Scientist: The target is a YbjN domain-containing protein from Aliiroseovarius: MKSFLFSGALALSMMGGHAATAQQVKASEPASVLAYFEDLGAPAKLVEDSVGDPSVEVQYYGTSMVVFFYGCRNNTNCNSLQFFAAYTAESEITLEGLNDWNAAQRYGRAYRAEDGRKMLEYDIYTGQDGVSMADFDEVFDIWTEVVESFEDALS

The starting nanobody, numbered sequentially rather than by an antibody scheme, is: QLQLVESGGGLVQAGGSLRLSCTASGYTNTMGWFRQGPGKEREFVASILLRDGSTYYADSVKGRFTISRDNAKNTLYLQMNSLKSEDTAVYYCAARRGPSAYYIRDVTSYLYWGKGTRVTVSS

Predicted starting complex, target first:
Amino acid sequence: MKSFLFSGALALSMMGGHAATAQQVKASEPASVLAYFEDLGAPAKLVEDSVGDPSVEVQYYGTSMVVFFYGCRNNTNCNSLQFFAAYTAESEITLEGLNDWNAAQRYGRAYRAEDGRKMLEYDIYTGQDGVSMADFDEVFDIWTEVVESFEDALS
Amino acid sequence: QLQLVESGGGLVQAGGSLRLSCTASGYTNTMGWFRQGPGKEREFVASILLRDGSTYYADSVKGRFTISRDNAKNTLYLQMNSLKSEDTAVYYCAARRGPSAYYIRDVTSYLYWGKGTRVTVSS
């Protein structure tokens, strides 16, 4: 037990290590963000973004979204997350329409990229101690409402 | 986008039973049943959270109706027992994107809706 490790036995030792199932959602632990979406039952995968930082790709209600990680040191130990969705350039919403939508929202922000696509972003800080699963449910609920509101404005 | 298709409605005698089904075309998190009686607004009946299987019921149906879900088939069920004439309505399957339980009874928080299935309870 002391310096022991065995694959089949029990293993059980169990004890202290099992607290991992009570861990918070933290940008410093990309696996915790992945696990959140897996716990919801949503298809998700942990990947790297274009600069080598972690990101999580999620399929949710038939649509794709990305959770980017920010505030990273050497592509690790990040401190914040950004929910992200992109929309085609084909929407006719004007810059004034985007400004009006932004002014009417408490959360999220939208802008037009140089290629005409419309971007929707919502940043959160997870802090050193992270966000509980129950509180992250509310964070994610806000994102789904932001998405619903923006998609309505684009239609 | 997500499609919801109900089935199982029909005519049934008071005191009888009926089972409604709703198949979703993709991932859902929160699903529920709402109903609209003649001349009435759509009202909450029951809902279920995917994550932990928690269920919620309107007071008027508690003890008589049971909501359940088969996650492998993306199918929601409503078992309706001890039916009364006031249960006569069009029953709608609904889903919302967000995982929050705060809005689970709120018809306006549900974005996806089926076409409905009619239940008629004869006296």

Colleague: All structures and binding effects here are predicted from computer models, not measured.

Scientist: Would R97->I, in the binder's CDR3 loop, make it better?

Colleague: Probably not; it looks worse. A long, positive side chain gives way to a branched hydrophobic one, but neither version can be placed reliably on the target, so contacts can't explain the result. The starting design remains our template, the best so far.

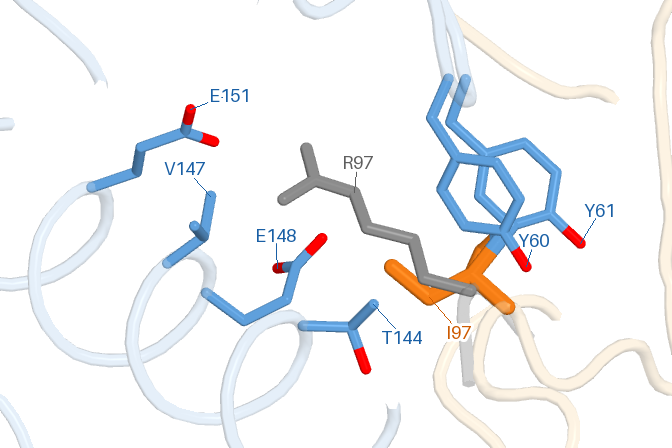
R97->I near target Y60, Y61, E148 and E151, with the old side chain gray, the new one orange and target residues blue. These views use one predicted model apiece and draw its polar contacts as dashes; the description keeps to bonds found in a majority of the models.

Scientist: Does the Y27->N/Y112->M mutant still hold onto the target as well as before?

Colleague: No, it's predicted to hold on less well. The binder gives up aromatic rings in CDR1 and at the end of CDR3. With the binding mode uncertain before and after, I can't say which loss matters.

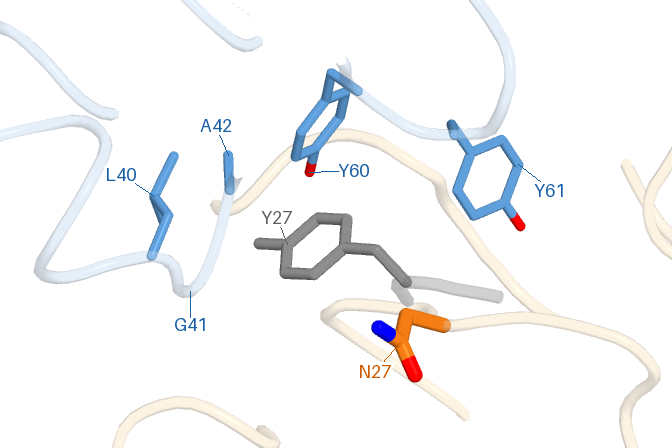
Y27->N, with target L40, G41, A42, Y60 and Y61.

Scientist: Is binding impaired by Y102->S/V107->S?

Colleague: Yes, the prediction is that it's impaired. Two small, polar serines replace an aromatic and a hydrophobic side chain in CDR3. That might remove packing surface, though there is no dependable model of the interface to check against.

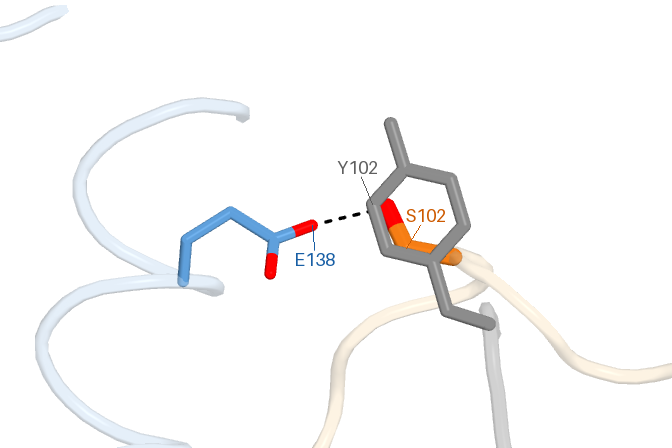
Y102->S beside target E138.

Scientist: If we introduce P99->A/Y103->L, should we expect the binder to improve?

Colleague: No, expect a decline. Alanine frees the CDR3 backbone from proline's constraint, and leucine replaces an aromatic ring. The binder's placement is still unresolved, so the cause is unclear, and the template is unchanged.

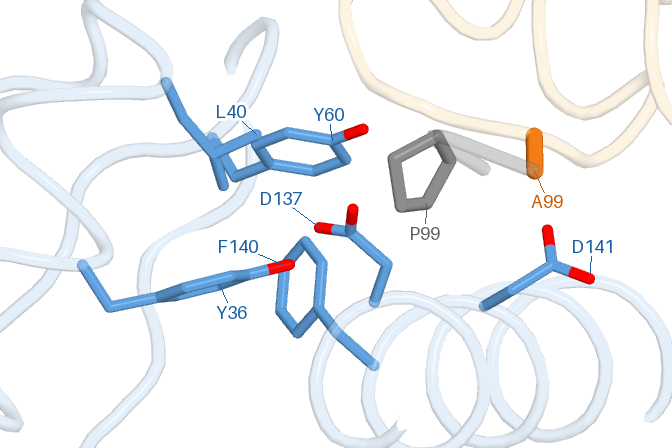
P99->A among target L40, D137, F140 and D141.

Scientist: What happens to affinity when R96->K/P99->V goes into CDR3?

Colleague: Predicted affinity rises, and the binder now settles into a credible position. Its K96 keeps the positive charge and makes a backbone hydrogen bond to target Y61. Its V99 rests against target L40, D137 and F140, with a backbone hydrogen bond to D141. Valine offers a compact hydrophobic group and the backbone NH that proline lacks, which may suit this helical surface, although the two mutations can't be credited separately. Both enter the template.

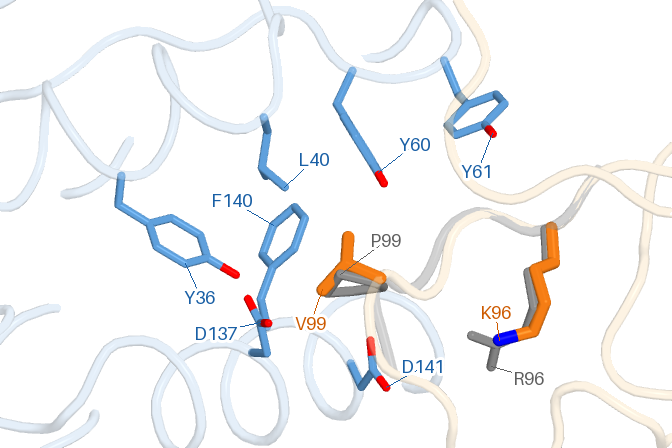
R96->K/P99->V, with target L40, Y61, D137, F140 and D141.

Scientist: Would R51->F/R97->L be a stronger or a weaker candidate for binding?

Colleague: Much weaker, the prediction suggests. In the template, R51 of CDR2 forms salt bridges with target D39 and D137 and lies against L40. Binder R97 pairs with target E151, contacts Y61, T144 and E148, and makes a backbone hydrogen bond to Y60. The mutant has no clear binding position, plausibly because two positive charges facing an acidic surface are gone.

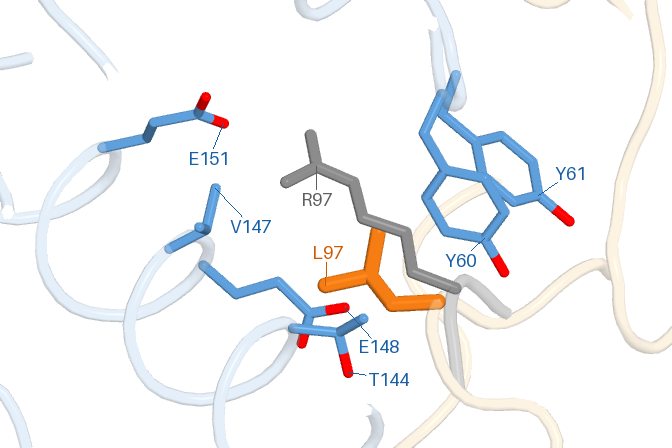
R97->L, laid onto the earlier design's pose, with target Y60, Y61, T144, E148 and E151.

Scientist: Would L111->R, late in CDR3, make the binder better?

Colleague: Probably, yes. The leucine simply leans on target E148. Arginine keeps that contact and adds a salt bridge to target D152, so its long stem seems to stand in for leucine while its charged tip complements the acidic helix. R111 is carried forward.

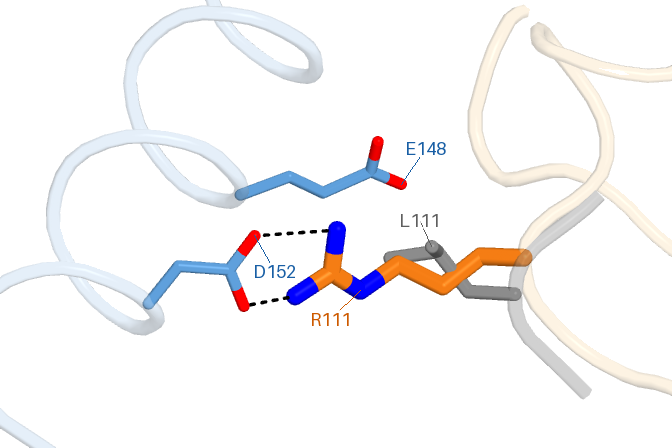
L111->R beside target E148 and D152.

Scientist: With L50->W in CDR2, does the binder hold on as well as before?

Colleague: Yes, and even better in the model. Leucine only grazes target L40, whereas tryptophan sits against it and hydrogen-bonds to its backbone. The larger ring probably closes a gap, and its NH is a donor that leucine's side chain lacks. W50 joins the template.

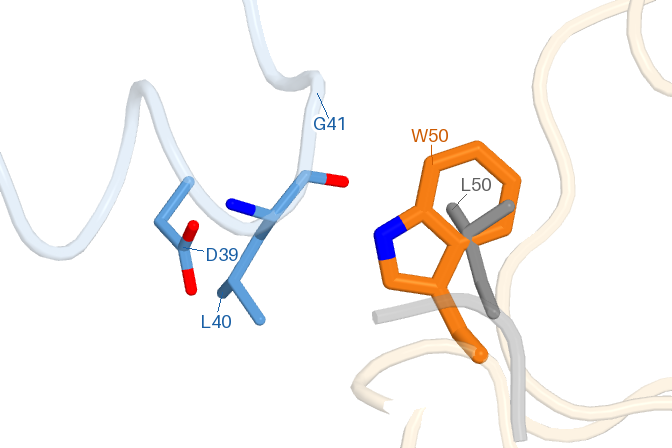
L50->W, with target D39, L40 and G41.

Scientist: Is binding impaired by V99->A?

Colleague: Yes, predicted binding is badly impaired. Alanine keeps the backbone hydrogen bond to target D141 and the contact with D137, but no longer reaches L40 or F140. Elsewhere, binder Y27 gains a contact with target A42 and binder N29 a hydrogen bond to target Y60, without making up the difference. I infer that valine's hydrophobic bulk matters in its own right.

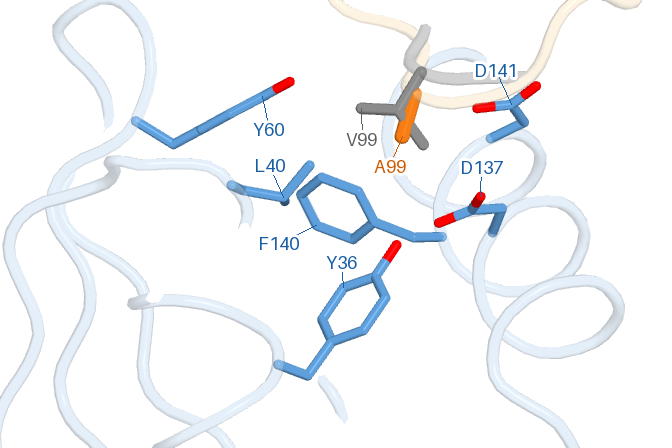
V99->A among target L40, D137, F140 and D141.

Scientist: Should we expect an improvement from Y27->T/R97->L?

Colleague: No, expect a steep decline. Binder Y27 hydrogen-bonds to the backbone of target L40 and nestles against G41, Y60 and Y61, while threonine merely brushes G41 and Y61. Leucine at 97 preserves arginine's packing and backbone hydrogen bond, but loses the salt bridges this template makes to target E148 and E151. Either loss could be responsible, and new contacts from binder N29 to target Y60 and binder R51 to target D137 don't compensate.

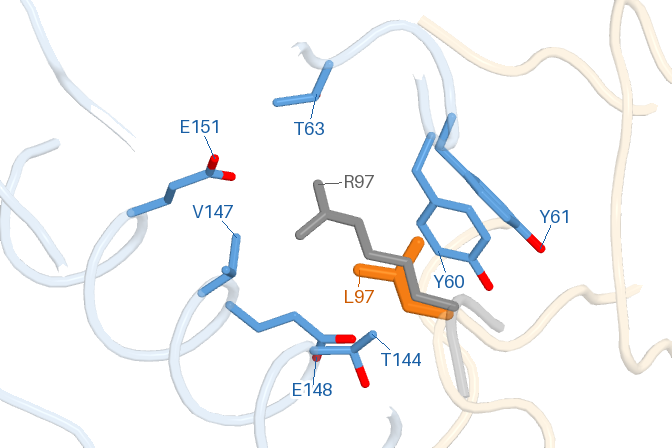
R97->L, with target Y60, Y61, T144, E148 and E151.

Scientist: What happens to affinity with R51->H?

Colleague: Computed affinity falls sharply. The binder's salt bridge to target D137 becomes a hydrogen bond. Histidine is shorter and mostly uncharged at neutral pH, so a polar contact alone seems a poor substitute for arginine's charge and reach.

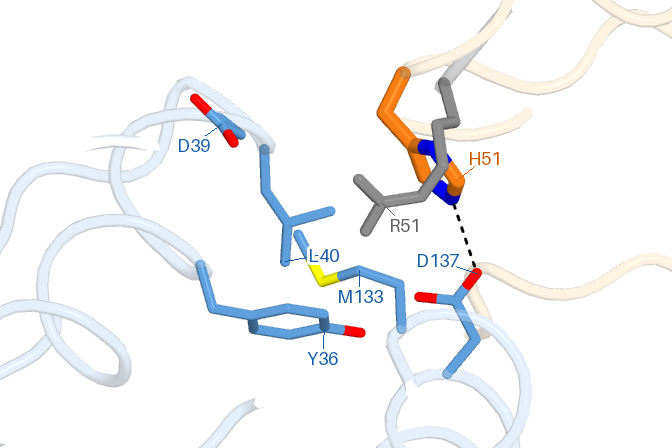
R51->H near target Y36, D39, L40, M133 and D137.

Scientist: Would the R111->I mutant be a stronger or a weaker candidate?

Colleague: Far weaker, going by the model. Binder R111 lies along target E148, hydrogen-bonds to its backbone and forms a salt bridge with D152. Isoleucine trades all that for contact with target Y61, and binder R97 also loses its bridge to target E151. The arginine at 111 may therefore help hold neighbouring charge pairs in place.

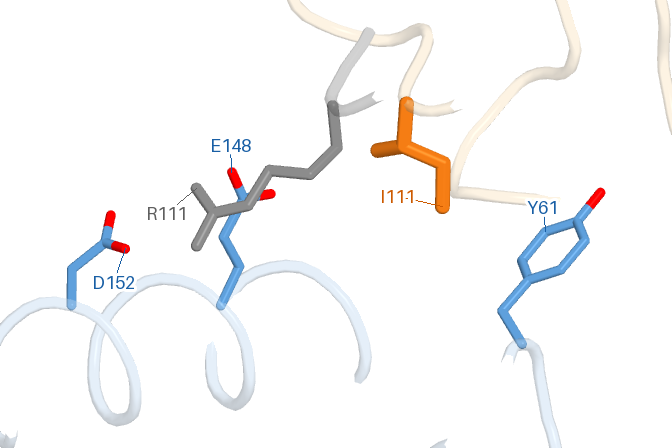
R111->I, with target Y61, E148 and D152.

Scientist: Would V99->P/Y102->S make the binder better?

Colleague: Probably not; it looks much worse. Proline still touches target L40, D137 and F140, but meets D141 without the backbone hydrogen bond. At binder position 102, tyrosine's packing against target E138 becomes a serine hydrogen bond. Binder R51 gains packing with target D137, while binder R97 loses its bridge to target E148. Proline's missing NH is a plausible cause, though the lost ring could contribute too.

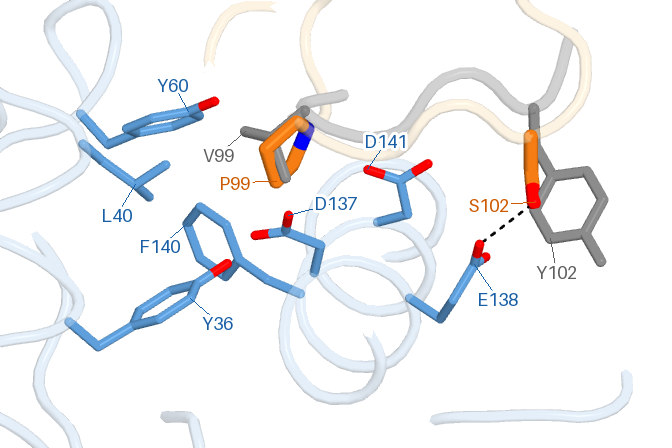
V99->P/Y102->S, with target L40, D137, E138, F140 and D141.

Scientist: On the current template, does the R97->I mutant hold on as well as before?

Colleague: No, it's expected to hold on far less well. Isoleucine retains the backbone hydrogen bond to target Y60 and contacts with Y60, Y61, T144 and E148, and binder Y27 even gains packing against target L40. What disappears is the pairing with target E148 and E151, which points to charge as the crucial feature here.

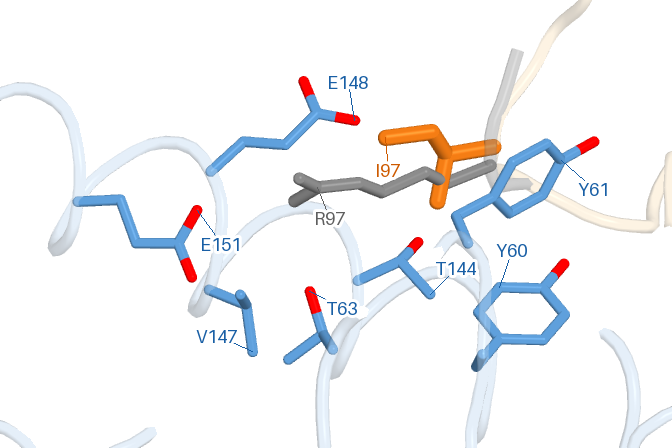
R97->I among target Y60, Y61, T144, E148 and E151.

Scientist: Is binding impaired by V99->R?

Colleague: Yes, severely, in the prediction. Valine fits against target L40, D137 and F140, but the arginine mutant can't be positioned with any certainty. Despite the nearby acidic residues, this partly hydrophobic spot may have no room for a long, charged side chain.

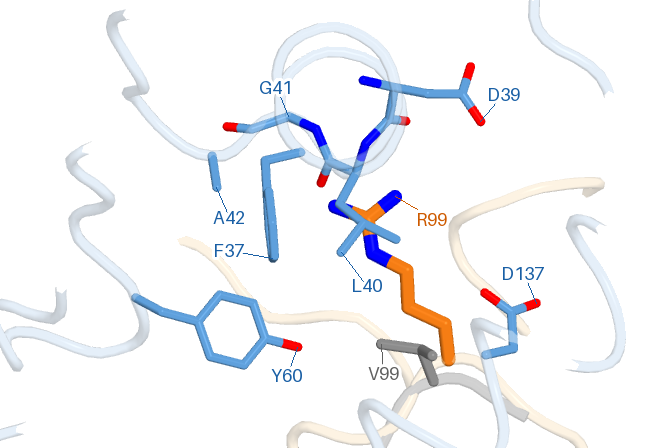
V99->R, laid onto the earlier design's pose, with target F37, D39, L40, Y60 and D137.

Scientist: If we introduce R97->H, should the binder improve?

Colleague: No, expect a large decline. Arginine runs from target Y60 and Y61 to the charges of E148 and E151, whereas histidine yields no trustworthy arrangement of the complex. Its short, largely neutral ring presumably can't serve both patches.

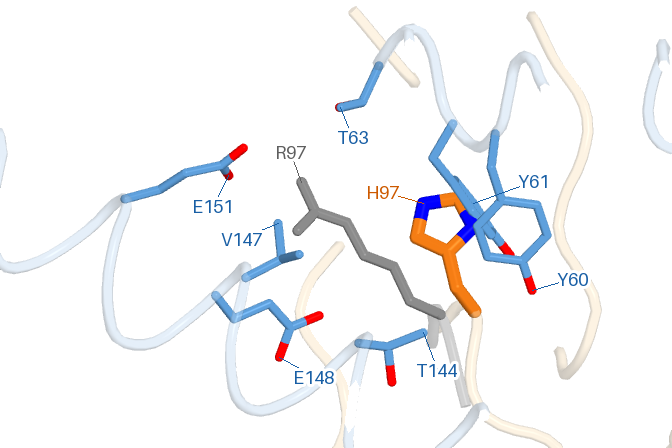
R97->H, laid onto the earlier design's pose, with target Y60, Y61, T144, E148 and E151.

Scientist: What happens to affinity when T28->L/K96->S is introduced?

Colleague: Modelled affinity drops a long way. Binder T28, in CDR1, only skims target Y61, and K96 bonds to that tyrosine through the backbone, yet the mutant's placement becomes uncertain. Those modest contacts don't explain so large an effect. A change in loop shape is possible, from either mutation.

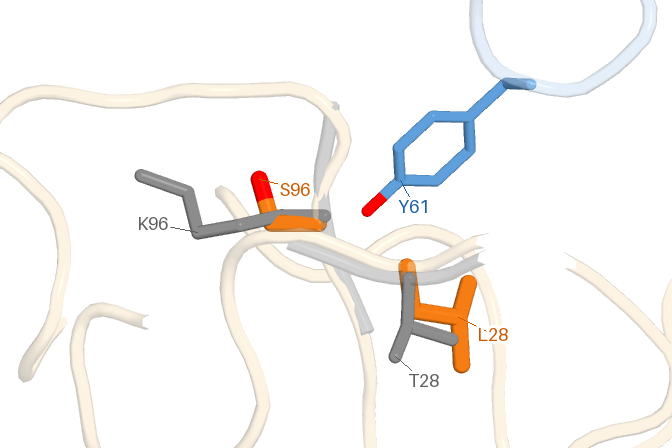
T28->L/K96->S around target Y61.

Scientist: Which design ranks best overall?

Colleague: The template carrying L50->W/R96->K/P99->V/L111->R, which ranks far above the start and has a confidently predicted interface. Its sequence is: QLQLVESGGGLVQAGGSLRLSCTASGYTNTMGWFRQGPGKEREFVASILWRDGSTYYADSVKGRFTISRDNAKNTLYLQMNSLKSEDTAVYYCAAKRGVSAYYIRDVTSYRYWGKGTRVTVSS

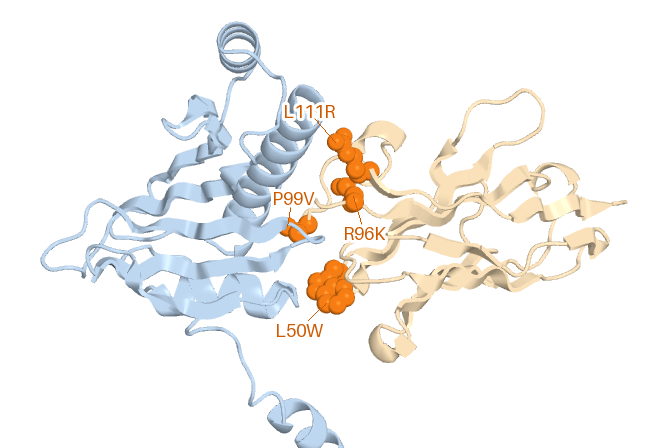
The whole final complex, with the target pale blue, the binder pale orange and side chains that differ from the start as orange spheres.

Scientist: So what does this target want from a binder?

Colleague: The predictions favor long, positive side chains facing its acidic helices: binder R51 at target D137, R97 at E148 and E151, and R111 at D152. At binder position 99 they favor a compact hydrophobic residue, valine, that reaches target L40 and F140 while its backbone bonds to D141. Binder S100 also hydrogen-bonds to that aspartate.

Aromatic residues supply much of the remaining contact. Binder W50 and Y27 both combine packing with hydrogen bonds to the backbone of target L40, and binder Y102 covers target E138. Target Y61 is surrounded by binder L2, Y27, N29, K96, R97 and Y112, though several of these are never varied alone, or at all.

The predictions argue against replacing the three arginines with hydrophobic residues or histidine, even where packing or a hydrogen bond survives. They also disfavor shrinking V99 and, less directly, putting proline there. Positive charge seems to help where it can reach an acidic partner without displacing a hydrophobic fit, so arginine is favored at 111 and best avoided at 99.